# Tuning a minibinder against a DUF309 protein

Our target is a DUF309 domain-containing protein from Bacillales: MKPYPEAYIDYLLYFHAQRDYFECHEVMEEFWKEHPGDARSRTYVALIQIAVGMYHIRRGNRNGAVKMLQSAERNAEAPHLLSLGLNPDKLQELLNQVWSSIERDEFLYKDINLPITDPELIDFCLKECDRRGLNWQAPSLMEDEQLIQKHTRRDRSEVIDERARQQQIRREKGGAR

We start from this 63-residue minibinder: ELDEYDALMMYFPEGYLKYESLRKEEGLSKEEAKEKVKEYYMKELGLSEKSAEKLAEYVMSFR

In silico complex, binder last:
């Protein structure tokens, strides 16, 4: 199998097996922050936006999700999607179908599956699911409040303040160097 | 109504990409780019001025 970032593999498992869109965001955003200047930076943001959009749609918060998925379409660059084993045309079509159905007030939440084209990546994800006791493309556990409302089960004020403090510390240390 | 964490979760990466482009491709100063990102958050994404300002400041200070 060609090398894929470990964070991307974890993202795919969270997205398709656990349906844990909150963790999709966490693992991919951490990776994206740690790799400034990565040529695929915009495409990593698109993956984050897809997960965040689906997270909020599943929670019934639709107001920002349409704009988020539309932004993901703009940020997802075809050569970089191909390098991640994804079909760019099918991904664009999928995202368009989701957000446009929401705009027409026609969308009932259903899980989506990203269009993976690399058969070795699919096989690897299946094997990882077996190894971890997961089911690839399992349905969302819609009655699981810990999954659906995951961000509300943590103290959010400290997270925001701590991120601001760490960012300030990095600027001060970076300036000293 | 979004809280501070939801705003950061949903909108930080998009705003940072826009900030980076304004700085590198258009040559705007940090404050000029921050103001453009704040306007983007308000006008295109519907954030309140208070949330947009806080998020744009976070974006500017991220790097």
């Amino acid at each position: 199998m060609k090398p894929y970032p470990e964070a991307y593999i974890d993202y795919l498992l969270y997205f398709h097996a656990q349906r844990d869109y909150f963790e999709c965001h966490e693992v991919m955003e951490e990776f994206w922050k740690e790799h400034p200047g990565d040529a695929r930076s915009r495409t990593y943001v698109a993956l984050i936006q897809i997960a965040v959009g689906m997270y909020h749609i599943r929670r019934g918060n639709r107001n920002g999700a349409v704009k988020m998925l539309q932004s993901a379409e703009r940020n997802a660059e075809a050569p970089h999607l191909l390098s991640l084993g994804l079909n760019p045309d099918k991904l664009q079509e999928l995202l368009n179908q989701v957000w446009s159905s929401i705009e027409r007030d026609e969308f009932l939440y259903k899980d989506i599956n990203l269009p993976i084209t690399d058969p070795e990546l699919i096989d690897f994800c299946l094997k990882e699911c077996d190894r971890r006791g997961l089911n690839w493309q399992a349905p969302s556990l819609m009655e699981d409040e810990q999954l659906i409302q995951k961000h509300t089960r943590r103290d959010r004020s400290e997270v925001i303040d701590e991120r601001a403090r760490q960012q300030q510390i990095r600027r001060e240390k970076g300036g000293a160097r | 109504e979004l809280d501070e964490y939801d705003a950061l979760m949903m909108y930080f990466p998009e705003g940072y990409l826009k900030y980076e482009s304004l700085r590198k491709e258009e040559g705007l100063s940090k404050e000029e780019a921050k103001e453009k990102v704040k306007e983007y958050y308000m006008k295109e994404l519907g954030l309140s001025e208070k949330s947009a300002e806080k998020l744009a400041e976070y974006v500017m200070s991220f790097r």

Let's look at the site. The binder's first helix lies across a mostly helical surface. Its Met9 and Met10 settle into a hydrophobic patch that includes target Phe22, Val52, Tyr55 and Met68, while its Phe12, Pro13 and Tyr16 gather around target Trp32. Helices 2 and 3 add further contacts.

Every structure and outcome here is computed, with nothing measured at the bench. Each round mutates the best design so far, which we call the parent.

## Round 1: Asp6→Leu + Leu8→Ser + Pro13→Leu

With these mutations, predicted binding suffers. In helix 1, Leu6 cannot keep the aspartate's hydrogen bond to target His151, and Leu13 reaches beyond target Trp32 and Val45 to Ile48. Position 8 has no steady contact either way. The binder shifts, and its Met9 leaves target Val52 and Tyr55. The lost bond or the added bulk could be responsible.

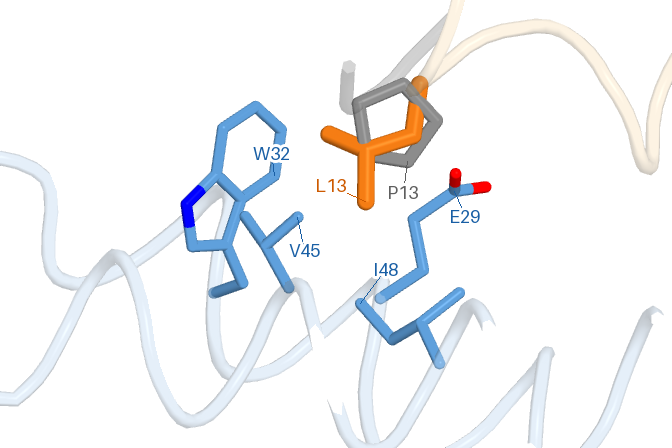
Pro13→Leu, with the old side chain in gray, the new in orange, and target Glu29, Trp32, Val45 and Ile48 in blue. These views use one predicted model apiece and draw its polar contacts as dashes; the text counts only contacts that most of the models share.

## Round 2: Glu14→Asp + Tyr40→Met + Phe62→Leu

This change decreases the binder's expected affinity. Asp14 still hydrogen-bonds to target Gln49 and Ser71 and adds Asn75, while position 40 stays off the interface. The likelier cost lies at the end of helix 3, where Leu62 gives up the ring's packing against target Lys33, and binder Arg63 loses its bond to that lysine's backbone.

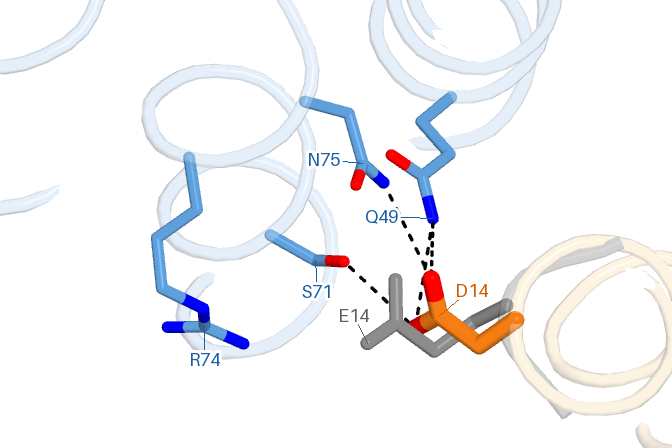
Glu14→Asp beside target Gln49, Ser71, Arg74 and Asn75.

## Round 3: Leu8→Phe + Phe62→Arg

This pair is predicted to underperform the parent badly. Phe8 finds no lasting partner. Arg62 puts a positive charge beside target Lys33, where a neutral ring used to rest, so repulsion is a plausible cause. Binder Arg63 again loses its hydrogen bond there.

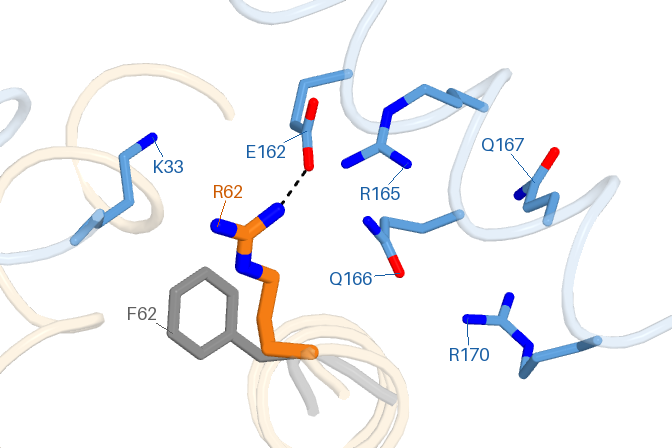
Phe62→Arg with target Lys33, Gln167 and Arg170.

## Round 4: Leu8→Tyr + Pro13→Ala

Against the parent, this variant ranks higher for predicted binding. Where leucine sat idle, Tyr8 hydrogen-bonds to target Glu29 and Lys33 and lies against Glu29 and Arg163. Phenylalanine made no such contacts, which suggests that the hydroxyl matters on this charged surface. Ala13 keeps proline's contacts with target Trp32 and Val45 and may suit the helix better. We cannot divide the credit, and both mutations go forward.

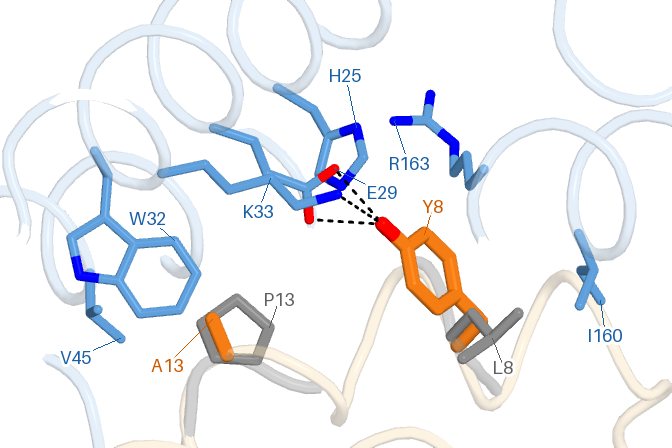
Leu8→Tyr + Pro13→Ala among target Glu29, Trp32, Lys33, Val45 and Arg163.

## Round 5: Tyr5→Val + Ala13→Phe + Arg63→Lys

Here modelled binding suffers severely. The small Val5 gives up tyrosine's packing against target Phe22, Arg156 and Ile160, and the terminal Lys63 lets go of target Lys33 and Pro36. Phe13 gains target Glu29 and Ile48 but may crowd binder Tyr8, which loses its bond to target Lys33.

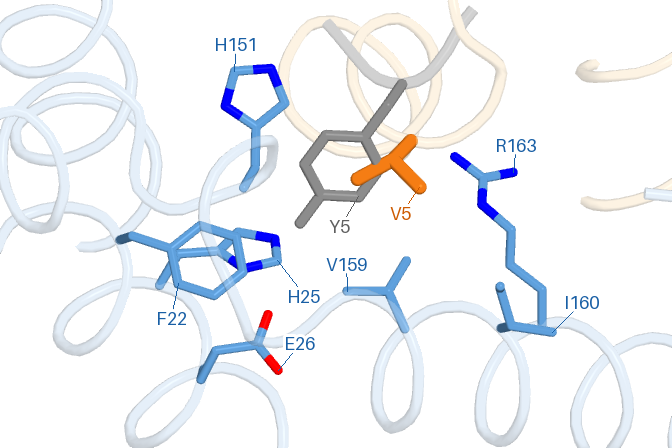
Tyr5→Val near target Phe22, Glu26, His151 and Ile160.

## Round 6: Tyr8→Glu + Phe12→Val + Phe62→Thr

These mutations sharply decrease predicted affinity. They remove three aromatic rings that all touched target Lys33. Glu8 and Thr62 hold nothing steadily, Val12 leaves target Trp32 and only grazes Glu29, and the binder moves. Together, the rings probably help to seat it.

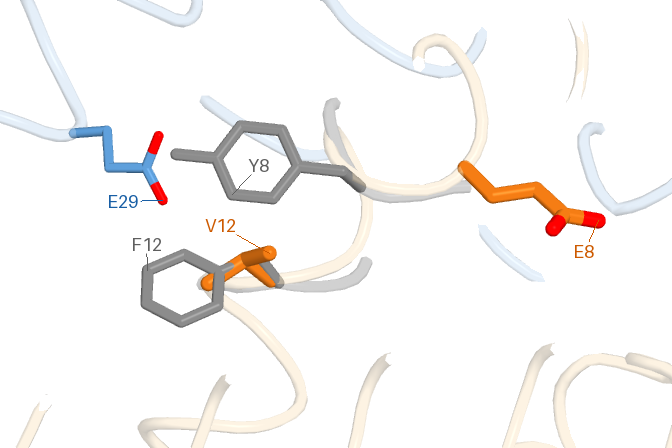
Tyr8→Glu + Phe12→Val near target Glu29, with the old binder laid onto the new pose.

## Round 7: Leu2→Tyr + Tyr8→Met + Met9→Ile

In the prediction, this set falls far short of the parent. Tyr2, in the opening loop, gains hydrogen bonds to target Arg59 and His151. But Met8 loses the tyrosine's polar network, and the branched Ile9 no longer reaches target Phe22 or Tyr55. New bonds at the edge apparently cannot repay losses at the centre.

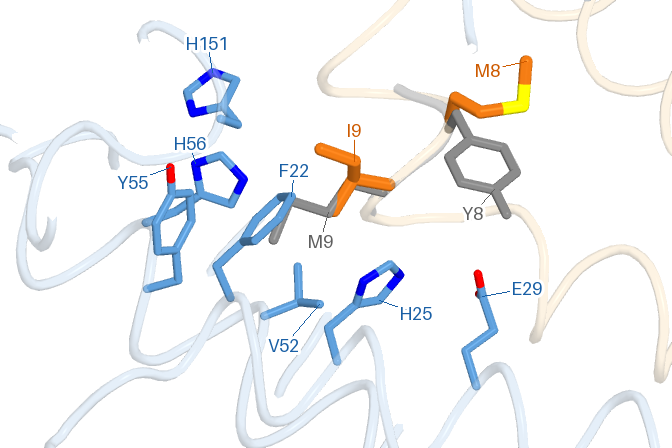
Tyr8→Met + Met9→Ile with target Phe22, His25, Glu29, Val52 and Tyr55.

## Round 8: Glu1→Gln + Glu44→Trp + Leu45→Ala

Compared with the parent, this variant ranks higher for computed binding. On helix 2, Glu44 offered a backbone hydrogen bond to target Lys67. Trp44 instead covers target Lys67 and Met68, and its broad ring plausibly suits their long nonpolar segments. Ala45 surrenders most of leucine's contact with that lysine, and position 1 remains free. Binder Glu14 also gains a bond to target Asn75. All three mutations enter the new parent.

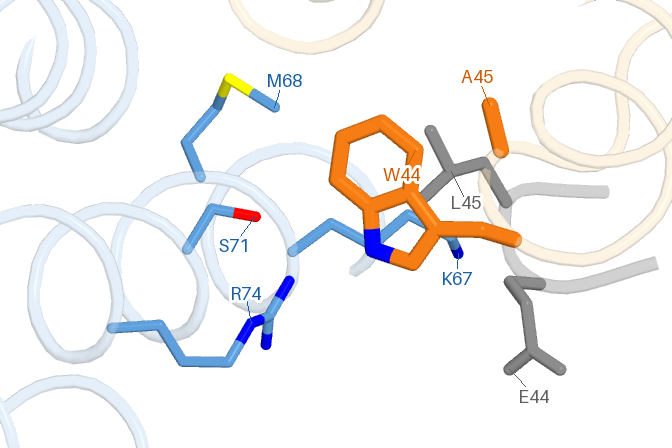
Glu44→Trp + Leu45→Ala beside target Lys67, Met68, Ser71 and Arg74.

## Round 9: Phe12→Pro + Ala13→Arg

With this pair, expected binding suffers greatly. Arg13 forms a salt bridge with target Glu29 and reaches Ile48, but Pro12 abandons target Trp32 and Lys33. The binder repositions, pulling its Tyr5 off target Phe22, Glu26 and His151. Losing a ring while adding bulk next door probably unseats helix 1.

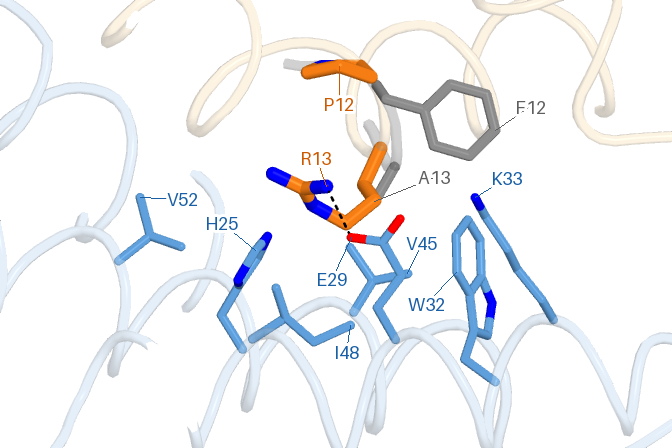
Phe12→Pro + Ala13→Arg among target Glu29, Trp32, Lys33, Val45 and Ile48.

## Round 10: Trp44→Glu + Lys54→Arg + Tyr58→Lys

This change lowers modelled affinity. Glu44 trades tryptophan's packing for a salt bridge and a backbone bond to target Lys67. On helix 3, Arg54 loses lysine's salt bridge to target Asp161, while Lys58 drops tyrosine's contacts with target Ala164 and Gln167 and merely brushes Ile160. The new charge pair seems too little compensation.

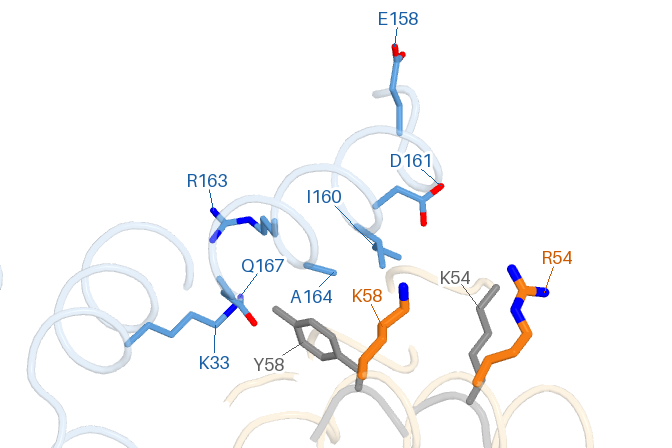
Lys54→Arg + Tyr58→Lys near target Ile160, Asp161, Ala164 and Gln167.

## Round 11: Tyr11→Phe + Trp44→Glu + Ala45→Pro

This set is predicted to trail the parent by a wide margin. Binder Tyr11 and Trp44 both leaned on target Met68. Now Phe11 hardly meets it, and Glu44 only skims target Lys67. Pro45 has no stable contact and may disturb helix 2, since proline lacks a backbone hydrogen-bond donor.

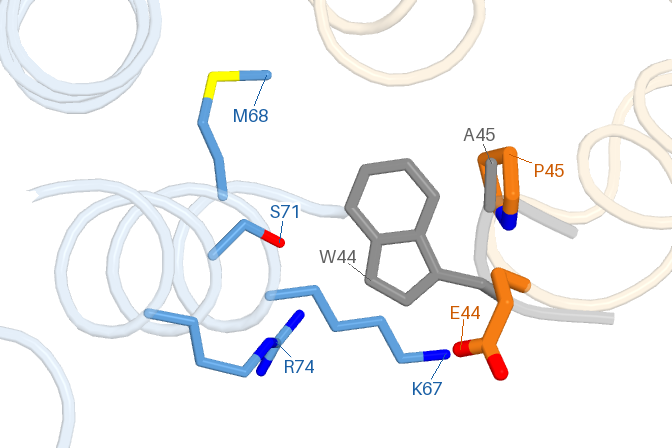
Trp44→Glu + Ala45→Pro beside target Lys67 and Met68.

## Round 12: Met9→Ile + Trp44→Glu + Tyr58→Trp

Next to the parent, this variant ranks far lower for predicted binding. Each helix loses something. Ile9 again misses target Phe22 and Tyr55, Glu44 makes only a backbone bond to target Lys67, and Trp58 keeps none of tyrosine's hold on target Ile160, Ala164 and Gln167. The repeated loss at position 9 suggests that this pocket suits methionine's flexible reach.

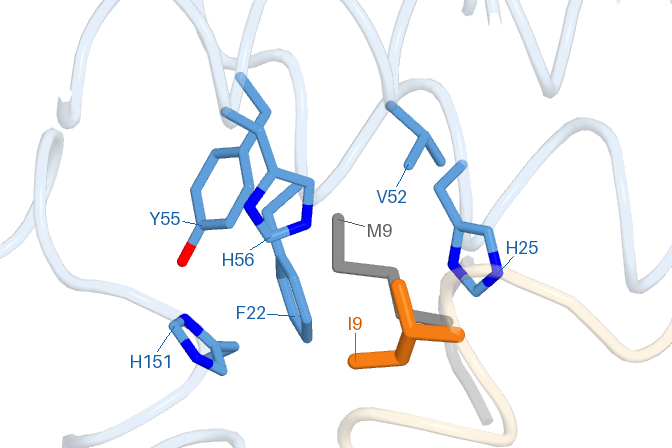
Met9→Ile among target Phe22, His25, Val52 and Tyr55.

## Round 13: Asp6→Glu + Trp44→Asp + Lys54→Arg

With these three, computed binding suffers. The longer Glu6 keeps target His151 and adds His56 and a salt bridge to Arg59. However, Asp44 scarcely reaches target Lys67, and Arg54 loosens from target Ile160 and Asp161. These losses may mask a benefit from Glu6, but we cannot tell.

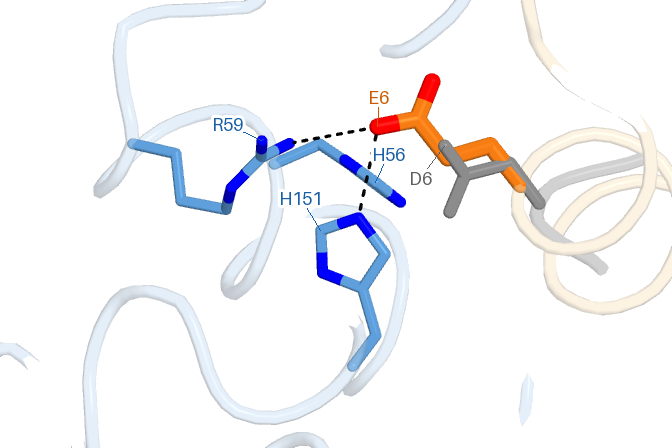
Asp6→Glu with target His56, Arg59 and His151.

## Round 14: Leu17→Asn + Trp44→Tyr + Tyr58→Met

This combination greatly decreases expected affinity. The binder cannot be placed reliably, so there are no new contacts to explain the result. In the parent, Leu17 rests on target Arg42 and Val45. A polar asparagine may fit poorly there, but that is conjecture, especially with the rings at binder positions 44 and 58 also replaced.

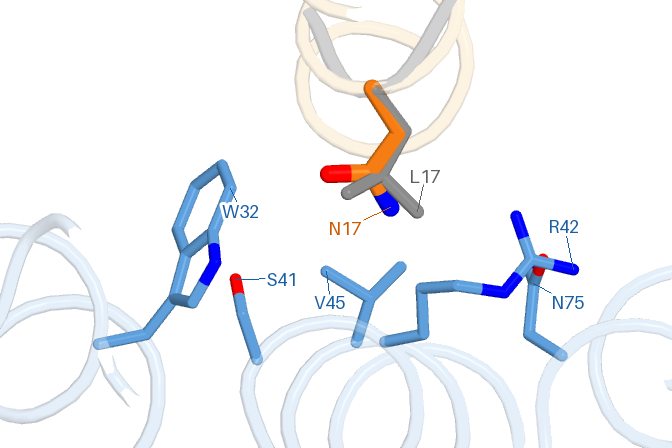
Leu17→Asn near target Trp32, Arg42 and Val45, with the variant laid onto the parent's pose.

## Round 15: Leu17→Trp + Lys54→Arg

As modelled, this pair heavily underperforms the parent. Trp17 keeps target Arg42 but loses Val45. Arg54 retains the salt bridge to target Asp161 this time, yet loses the packing against Ile160. Both larger side chains forfeit a hydrophobic contact, which may account for the drop.

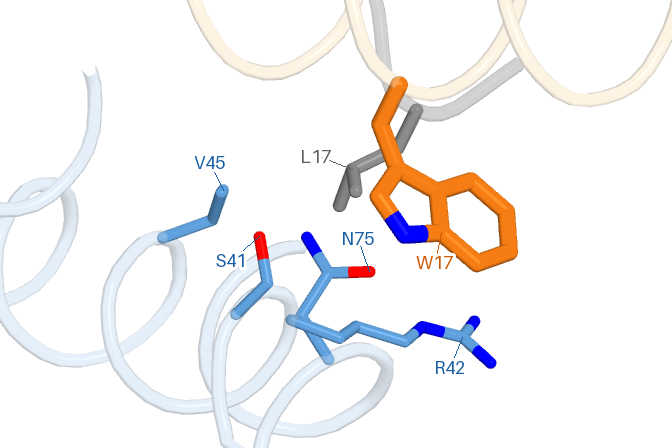
Leu17→Trp beside target Ser41, Arg42, Val45 and Asn75.

## Round 16: Met10→Glu + Ala13→Met + Glu14→Asp

Against the parent, this variant ranks much lower for predicted binding. Glu10 hydrogen-bonds to target His56 but loses Val52 and Gly64, bringing charge into a largely nonpolar patch, probably at a cost. Met13 extends to target Glu29 and Ile48, and the shorter Asp14 loses the salt bridge to target Arg74.

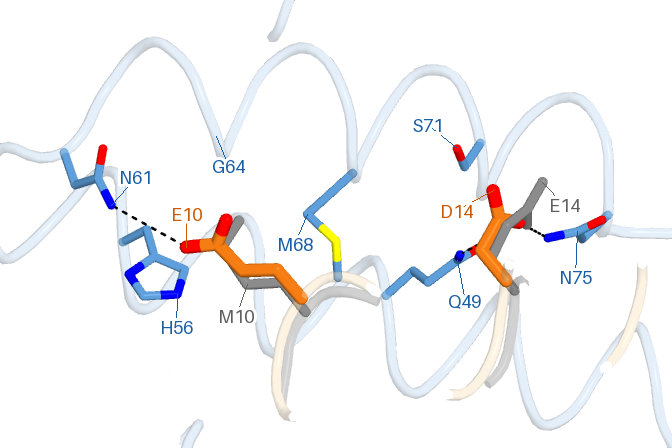
Met10→Glu + Glu14→Asp among target Gln49, His56, Gly64, Met68 and Asn75.

## Round 17: Glu4→Asn + Tyr8→Asp + Glu14→Thr

Here predicted binding suffers steeply. Asn4 loses glutamate's bond to the backbone of target Val159, Asp8 keeps none of tyrosine's contacts, and Thr14 holds target Gln49 but releases Asn75 and Arg74. The binder shifts, suggesting that these polar contacts together keep helix 1 aligned.

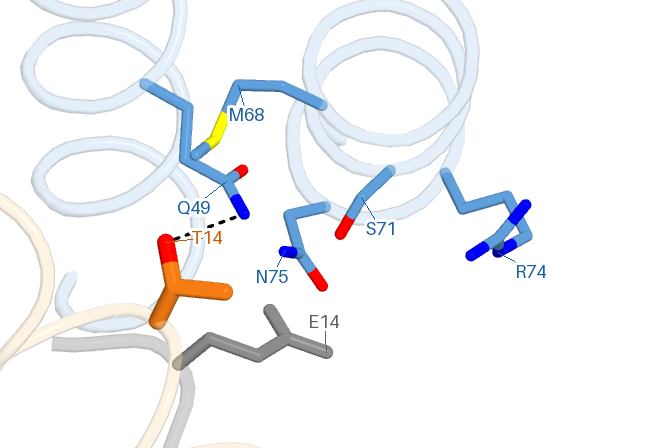
Glu14→Thr with target Gln49, Ser71, Arg74 and Asn75.

## What this target asks of a binder

The best design comes from round 8 and carries Glu1→Gln + Leu8→Tyr + Pro13→Ala + Glu44→Trp + Leu45→Ala. It ranks far above the start for predicted binding, and its interface is modelled with confidence.

Here is its sequence: QLDEYDAYMMYFAEGYLKYESLRKEEGLSKEEAKEKVKEYYMKWAGLSEKSAEKLAEYVMSFR

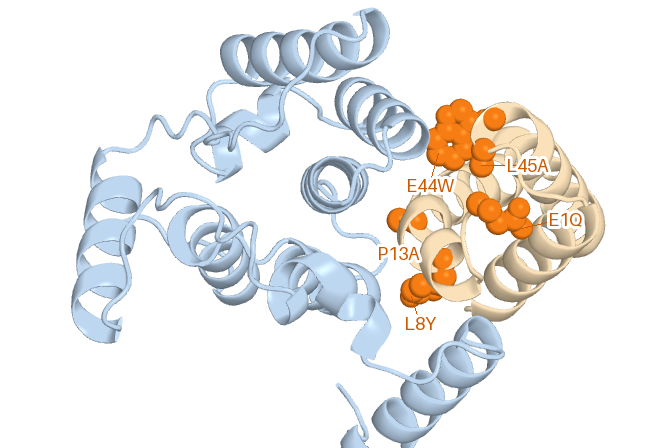
The final complex, with the target in pale blue, the binder in pale orange, and side chains that differ from the start as orange spheres.

Because the mutations always come in groups, each preference is an inference. The predictions favor an interface carried by helix 1, with flexible, nonpolar Met9 and Met10 around target Val52, aromatic Tyr5 and Phe12 against target Phe22 and Trp32 respectively, and a medium-sized Leu17 on target Val45. They favor a tyrosine at binder position 8 to bridge target Glu29 and Lys33, an acid at 6 for target His151, and a glutamate at 14, long enough to reach target Arg74. Binder position 13 seems best kept small, since every variant that reaches target Ile48 from there fares worse.

Around that core, the predictions favor binder Trp44 over target Lys67 and Met68, binder Lys54 and Tyr58 along target Ile160, and binder Phe62 and Arg63 at target Lys33. They argue against stripping away interface rings, putting charge into the methionine patch, placing a positive side chain at position 62, and trading broad packing for an isolated salt bridge.